The target is the bromodomain of the Drosophila melanogaster chromatin reader Zmynd8: VSVDLLSQLLSFALDRMKHVRGAHKLRSPLEVFPLTYKKFFVNPVSFESLAQCIRNGAYQSTDEFLSEVKWIQHNALILDAGDAKVEQASKAVVKVCRQEANEI

The starting design is a 79-residue minibinder: SEALAAFDRLEPEIDELIDAAIEIDPGLNRDEFRAEVREKFIEDLENDEDRDEDDDEDHFFALIRVVFILLPKHIEAAQ

The predicted pose of the binder on its target:
Amino acid sequence: VSVDLLSQLLSFALDRMKHVRGAHKLRSPLEVFPLTYKKFFVNPVSFESLAQCIRNGAYQSTDEFLSEVKWIQHNALILDAGDAKVEQASKAVVKVCRQEANEI
Amino acid sequence: SEALAAFDRLEPEIDELIDAAIEIDPGLNRDEFRAEVREKFIEDLENDEDRDEDDDEDHFFALIRVVFILLPKHIEAAQ
């Protein structure tokens, strides 16, 4: 699969992920944690950074994309621990990503 | 248990995460912290019935969260 075709398919997947109920609640940790935490405990992945990476052709496989999407779930669980709606939205976003990746 | 096997498979990652934790808080006792991480990781995985697969990457993310939550500087800062 060419990077251009992969990028088109990932853009579709990202659009489906953005339409998950509550997806807007999934926020990036950039403004919360010191830089020393960033490398190991949080990663400032967001829907915007995913879109930028797709446009730049940064992903060579669906597994690379899914790995970054899992960071969105991870960050949300740390930032908004105990918020059931955030937990549900984060799980649903990852599930949509897995479903779309399996179709590619 | 499956949680114990998952912890054993992540040994290199555990060492890296504990190294990072000690860099943030040099007063941590490596052996004691590792034991706490192991205990909490197993507890969390056994209680998480919504975890839907035996995926090493998902276990890695669970491990990161355990180390983060147990890190004394984080706990102290939250007070």

Nothing here was measured: structures and binding outcomes alike are computed predictions.

The site has two characters. The target's F33, Y37, F40, F41, W71, H74 and I78 form a largely aromatic surface, which the binder covers with helices 1 and 3. The target's K70, K91 and R98 supply positive charge, met by acidic residues in a binder loop and at the start of helix 3. Each mutant below makes one replacement in the incumbent, the best binder so far.

Would I64R be a gain or a loss for binding? A predicted gain, and this mutant becomes the incumbent. The helix 3 isoleucine rests against the target's F41, W71 and H74. Arginine keeps the W71 and H74 contacts and adds a hydrogen bond to the backbone of target F40, so its long stem and polar tip probably both contribute.

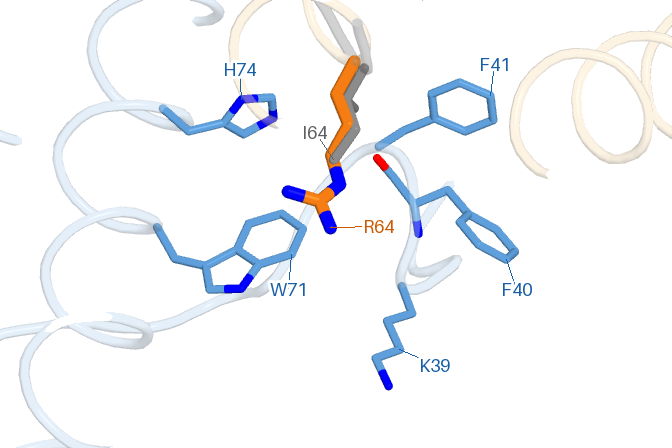
I64R, with the old side chain in gray, the new one in orange, and target residues including F40, W71 and H74 in blue. The close-ups each come from a single predicted structure, whose polar contacts are dashed; the description keeps to bonds found in a majority of the models.

Does E57W make the binder hold more tightly or more loosely? Far more loosely, the prediction says. Glutamate on helix 3 hydrogen bonds to target S67 and forms a salt bridge with target K70, whereas tryptophan merely leans on S67. The bridge from binder D58 to target R98 also goes, suggesting that bulk cannot stand in for this polar network.

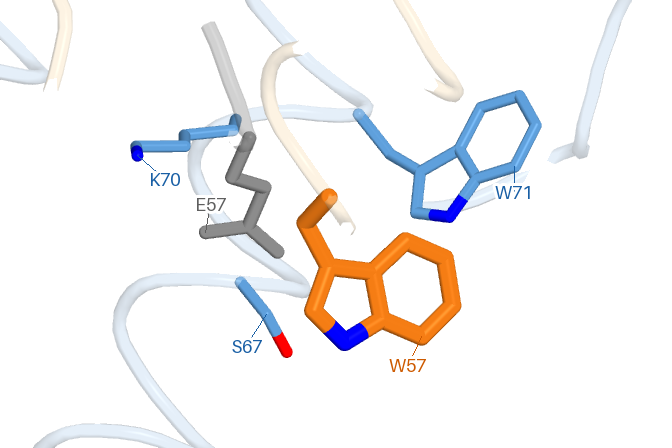
E57W beside the target's S67, K70 and W71.

How does I69L compare with the incumbent? It comes out ahead in predicted affinity and is carried forward. Isoleucine at this helix 3 position has no steady target contact, while leucine grazes the target's I78 and A81. Its shape may fit better, though such light contact is a thin explanation, and binder R65 loses a hydrogen bond to target H74.

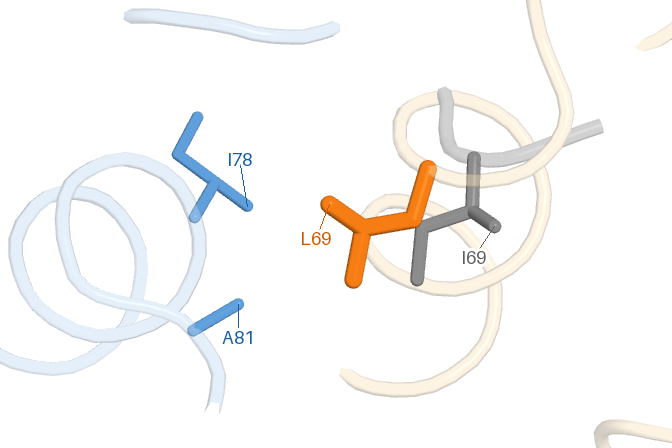
I69L with the target's I78 and A81.

Is A21E a poorer binder than the incumbent, or not? It is predicted to be poorer. Alanine and glutamate both only brush target F41, but the binder shifts, and its E16, L17 and A20 lose contacts with target F40 or F41. A charge beside those rings may unsettle helix 1.

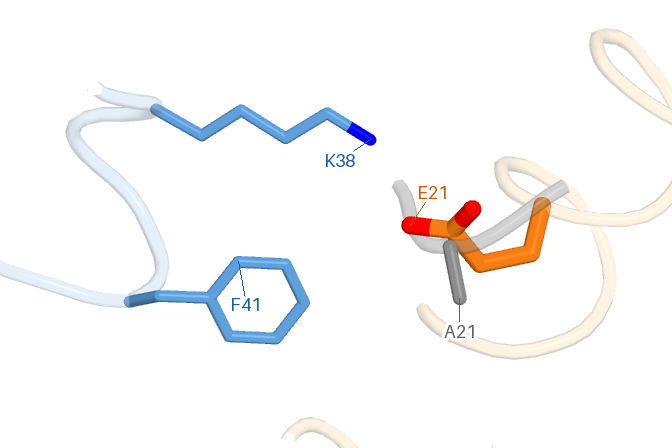
A21E near the target's K38 and F41.

Would R65H help or hurt binding? It hurts in the model. Arginine stretches from helix 3 across the target's H74, L77 and I78, while histidine only skims H74 and I78. The shorter side chain seems unable to cover that surface.

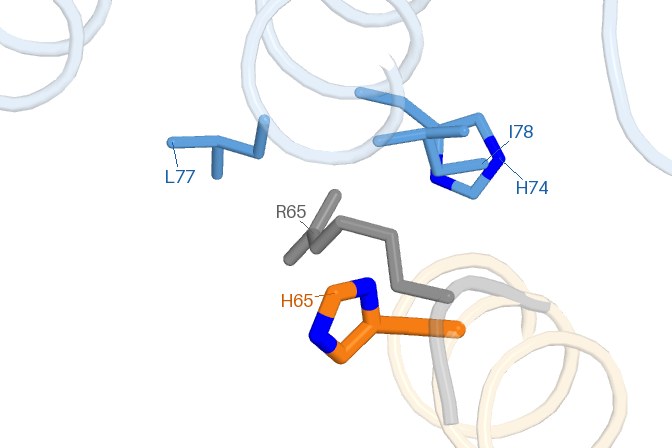
R65H alongside the target's H74, L77 and I78.

Does H74F, in the binder's own helix 4, tighten or loosen its hold? Neither: predicted binding is about the same, and the incumbent stays. Histidine's hydrogen bond to target Y37 gives way to phenylalanine packing against target F41. With contacts elsewhere both gained and lost, the exchange appears to balance out.

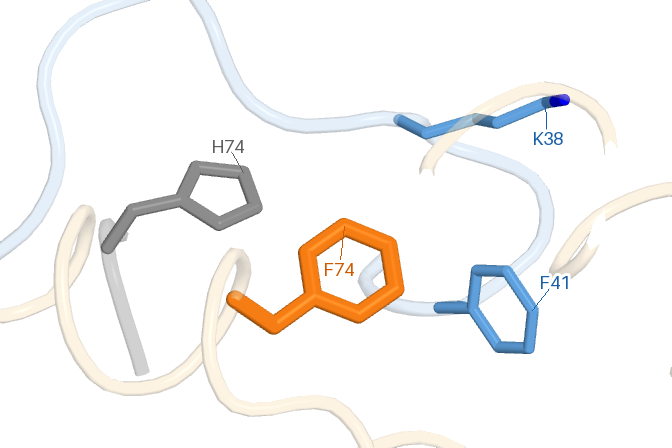
Binder replacement H74F near the target's K38 and F41, with the old binder laid onto the new pose.

Where does R64V stand against the incumbent? Its computed affinity falls far short. Valine touches the target's F40 and H74, but gives up arginine's hydrogen bond to F40 and its contact with target W71. The binder shifts and helix 1 loses several contacts, which suggests that arginine helps set the whole pose.

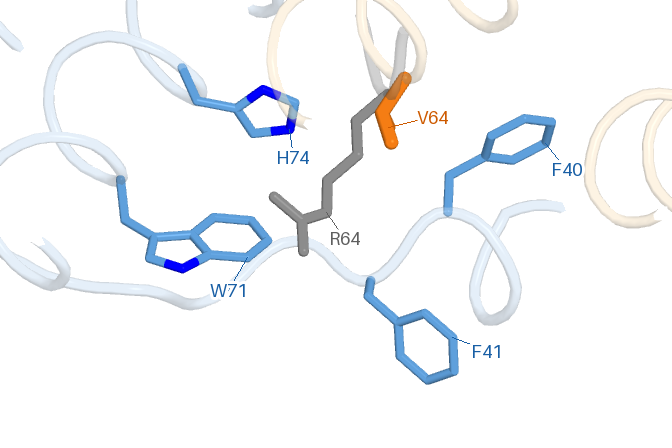
R64V among the target's F40, F41, W71 and H74.

Does L17W weaken binding, or not? It does, by a large predicted margin. Leucine on helix 1 nestles against the target's F40 and F41, whereas tryptophan makes only glancing contact with target K39 and F40. The pose moves, and binder A20 and I24 come off F41, as though the large ring does not fit.

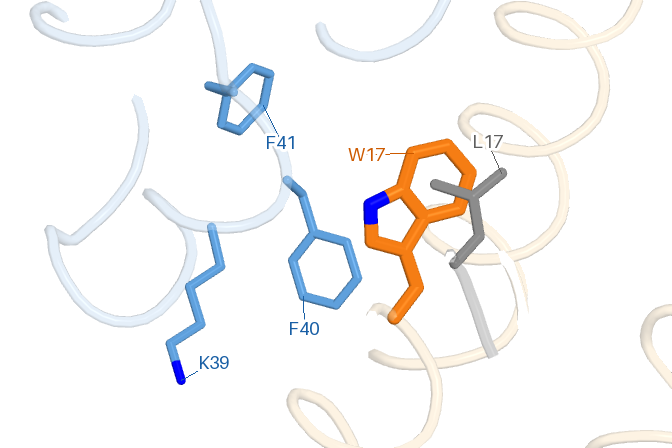
L17W next to the target's K39, F40 and F41.

Is F61V a gain or a loss? A large predicted loss. Phenylalanine on helix 3 lies against the target's K70, W71 and H74, where the charged and aromatic regions meet. The valine mutant cannot be placed reliably on the target, so its contacts are unknown, but the ring looks like an anchor.

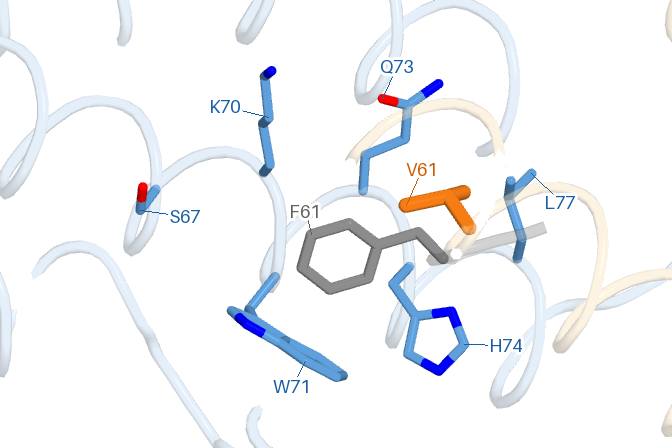
F61V with target residues including K70, W71 and H74.

Does D54L bind more tightly or more loosely than the incumbent? More tightly in the model, so it takes over. Neither side chain at this loop position keeps contact with the target. Binder D50 gains a salt bridge to target K95, perhaps because the loop settles differently, but no direct contact explains the result.

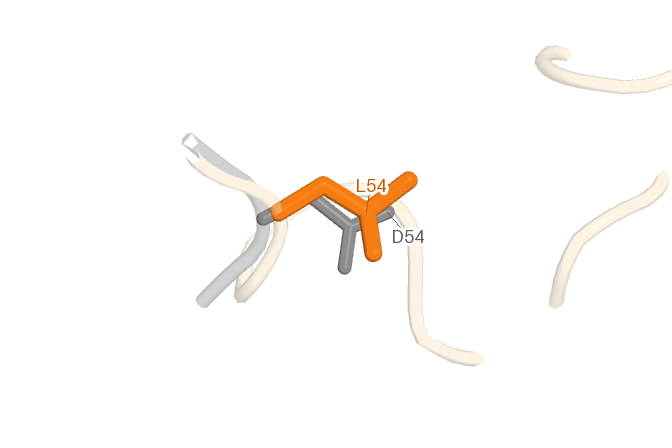
D54L, with no target residue close enough to be drawn.

How does R64F measure up? It falls short of the incumbent's predicted affinity. Phenylalanine packs against the target's F40, W71 and H74, but cannot make arginine's hydrogen bond, and binder L17 and A20 lose touch with target F41. Isoleucine, valine and phenylalanine all trail arginine here, pointing to the value of a long hydrogen bond donor.

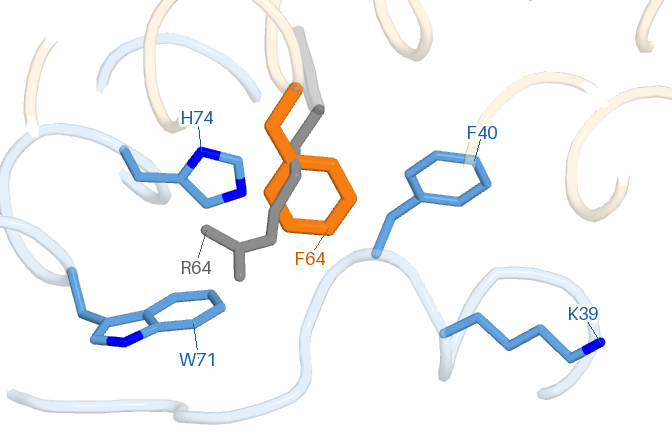
R64F amid the target's K39, F40, W71 and H74.

Does A20L bind more poorly, or not? Predicted binding is comparable, and alanine stays. On helix 1, alanine contacts both target F40 and F41, while leucine contacts only F40. The extra bulk seems tolerated without adding anything.

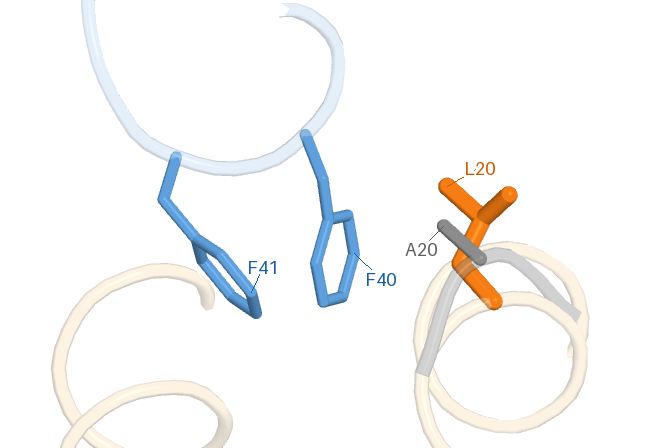
A20L beside the target's F40 and F41.

Would L17R be a gain or a loss for binding? A predicted loss. Leucine's packing against target F40 and F41 dwindles to arginine's light touch on F40. Together with the tryptophan mutant, this suggests that these rings favor a medium-sized hydrophobic partner.

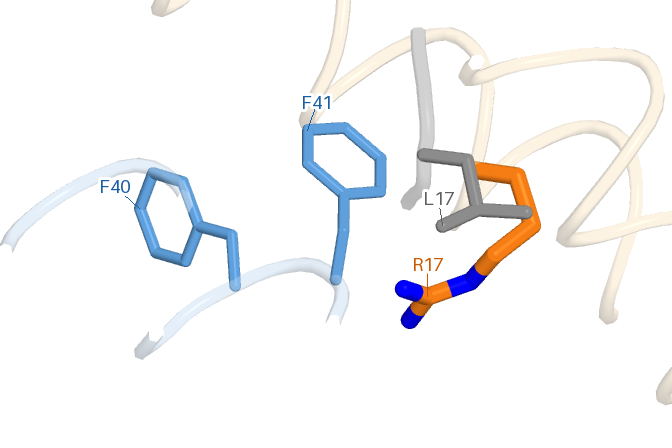
L17R with the target's F40 and F41.

Does I14A tighten or loosen binding? It is predicted to tighten it, and the replacement is kept. Neither residue at this helix 1 position has a steady target contact, though binder A77 now packs against target Y37. The smaller side chain might let the helices settle differently, but the contacts leave the cause uncertain.

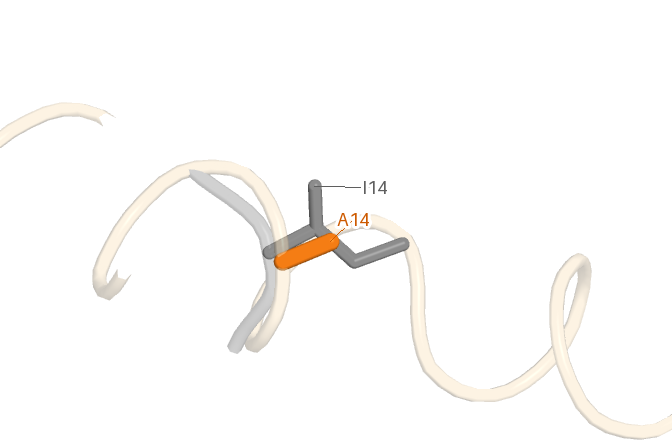
I14A, with no target residue near enough to show.

How does D58L compare with the incumbent? Its modelled affinity is far lower. Aspartate on helix 3 forms salt bridges with the target's K70 and R98, and leucine retains only the packing against K70. Helix 1 also loses contacts with target F40 and F41, so the charge pairing may help position the binder as a whole.

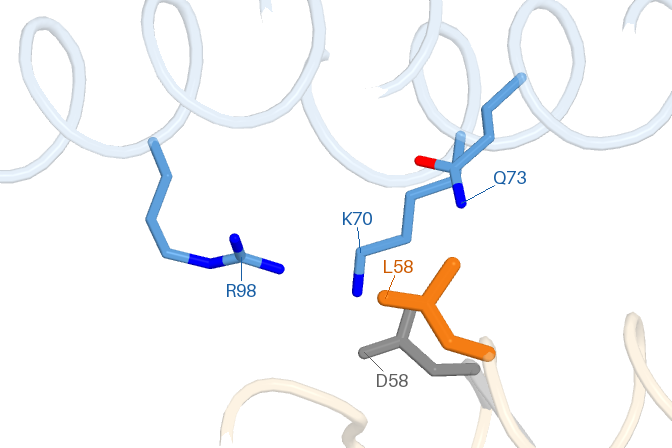
D58L near the target's K70, Q73 and R98.

Is Q79I a weaker binder, or not? It is predicted to bind about as well, and the incumbent is unchanged. Neither glutamine nor isoleucine at the binder's last position holds a target contact, which probably explains the indifference.

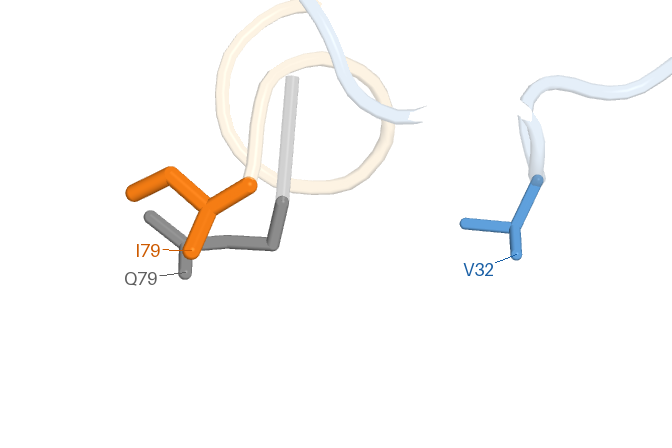
Q79I with the target's V32.

Would A78Y be a gain or a loss? Neither, by prediction, so it is not kept. Alanine on helix 4 just grazes target F33, while tyrosine packs against the target's F33, I78 and L79. The contacts do not explain why the added packing brings no benefit.

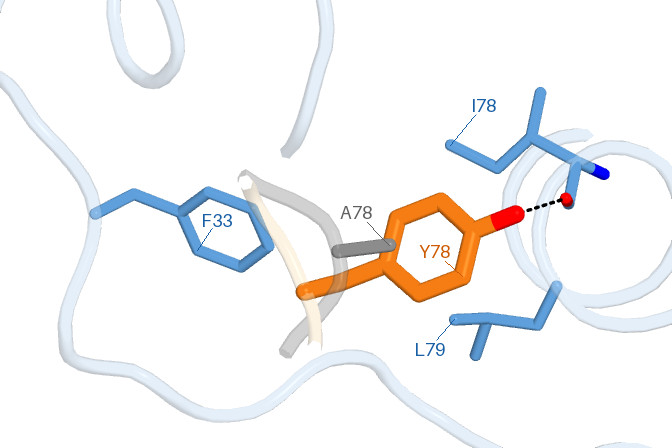
A78Y alongside the target's F33, I78 and L79.

The best design overall carries I14A + D54L + I64R + I69L and is predicted to bind far better than the start, with a confidently modelled interface: SEALAAFDRLEPEADELIDAAIEIDPGLNRDEFRAEVREKFIEDLENDEDRDELDDEDHFFALRRVVFLLLPKHIEAAQ

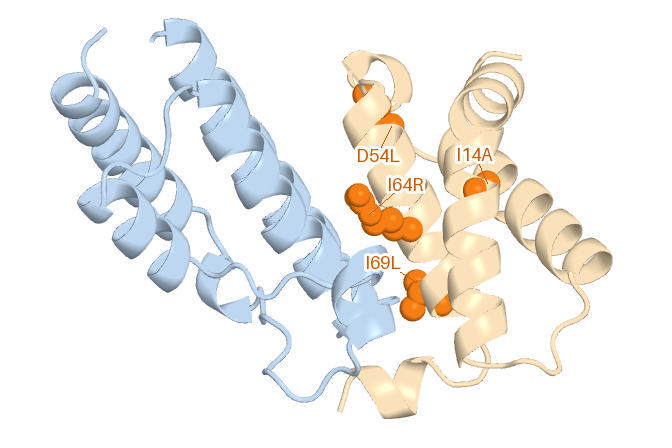
The final complex, with the target in pale blue, the binder in pale orange, and side chains that differ from the start as orange spheres.

The predictions favor a binder that serves both halves of the site. On the aromatic side, binder L17, A20, I24, V67 and F68 make a hydrophobic cover for the target's Y37, F40 and F41, with leucine the best residue tried at 17. Binder helix 3 does best with an aromatic ring at 61, an arginine at 64 that reaches the backbone of target F40, a long side chain at 65, and leucine at 69. On the charged side, the predictions favor acids at binder positions 57 and 58 to meet target K70 and R98, while loop aspartates pair with target K70, K91 and K95. Away from direct contact, they prefer alanine at binder position 14 and leucine at 54, for unclear reasons.

They argue against charge at binder positions 17 and 21, a bulky ring at 17, shorter side chains at 61 and 65, and hydrophobic replacements at 57, 58 and 64.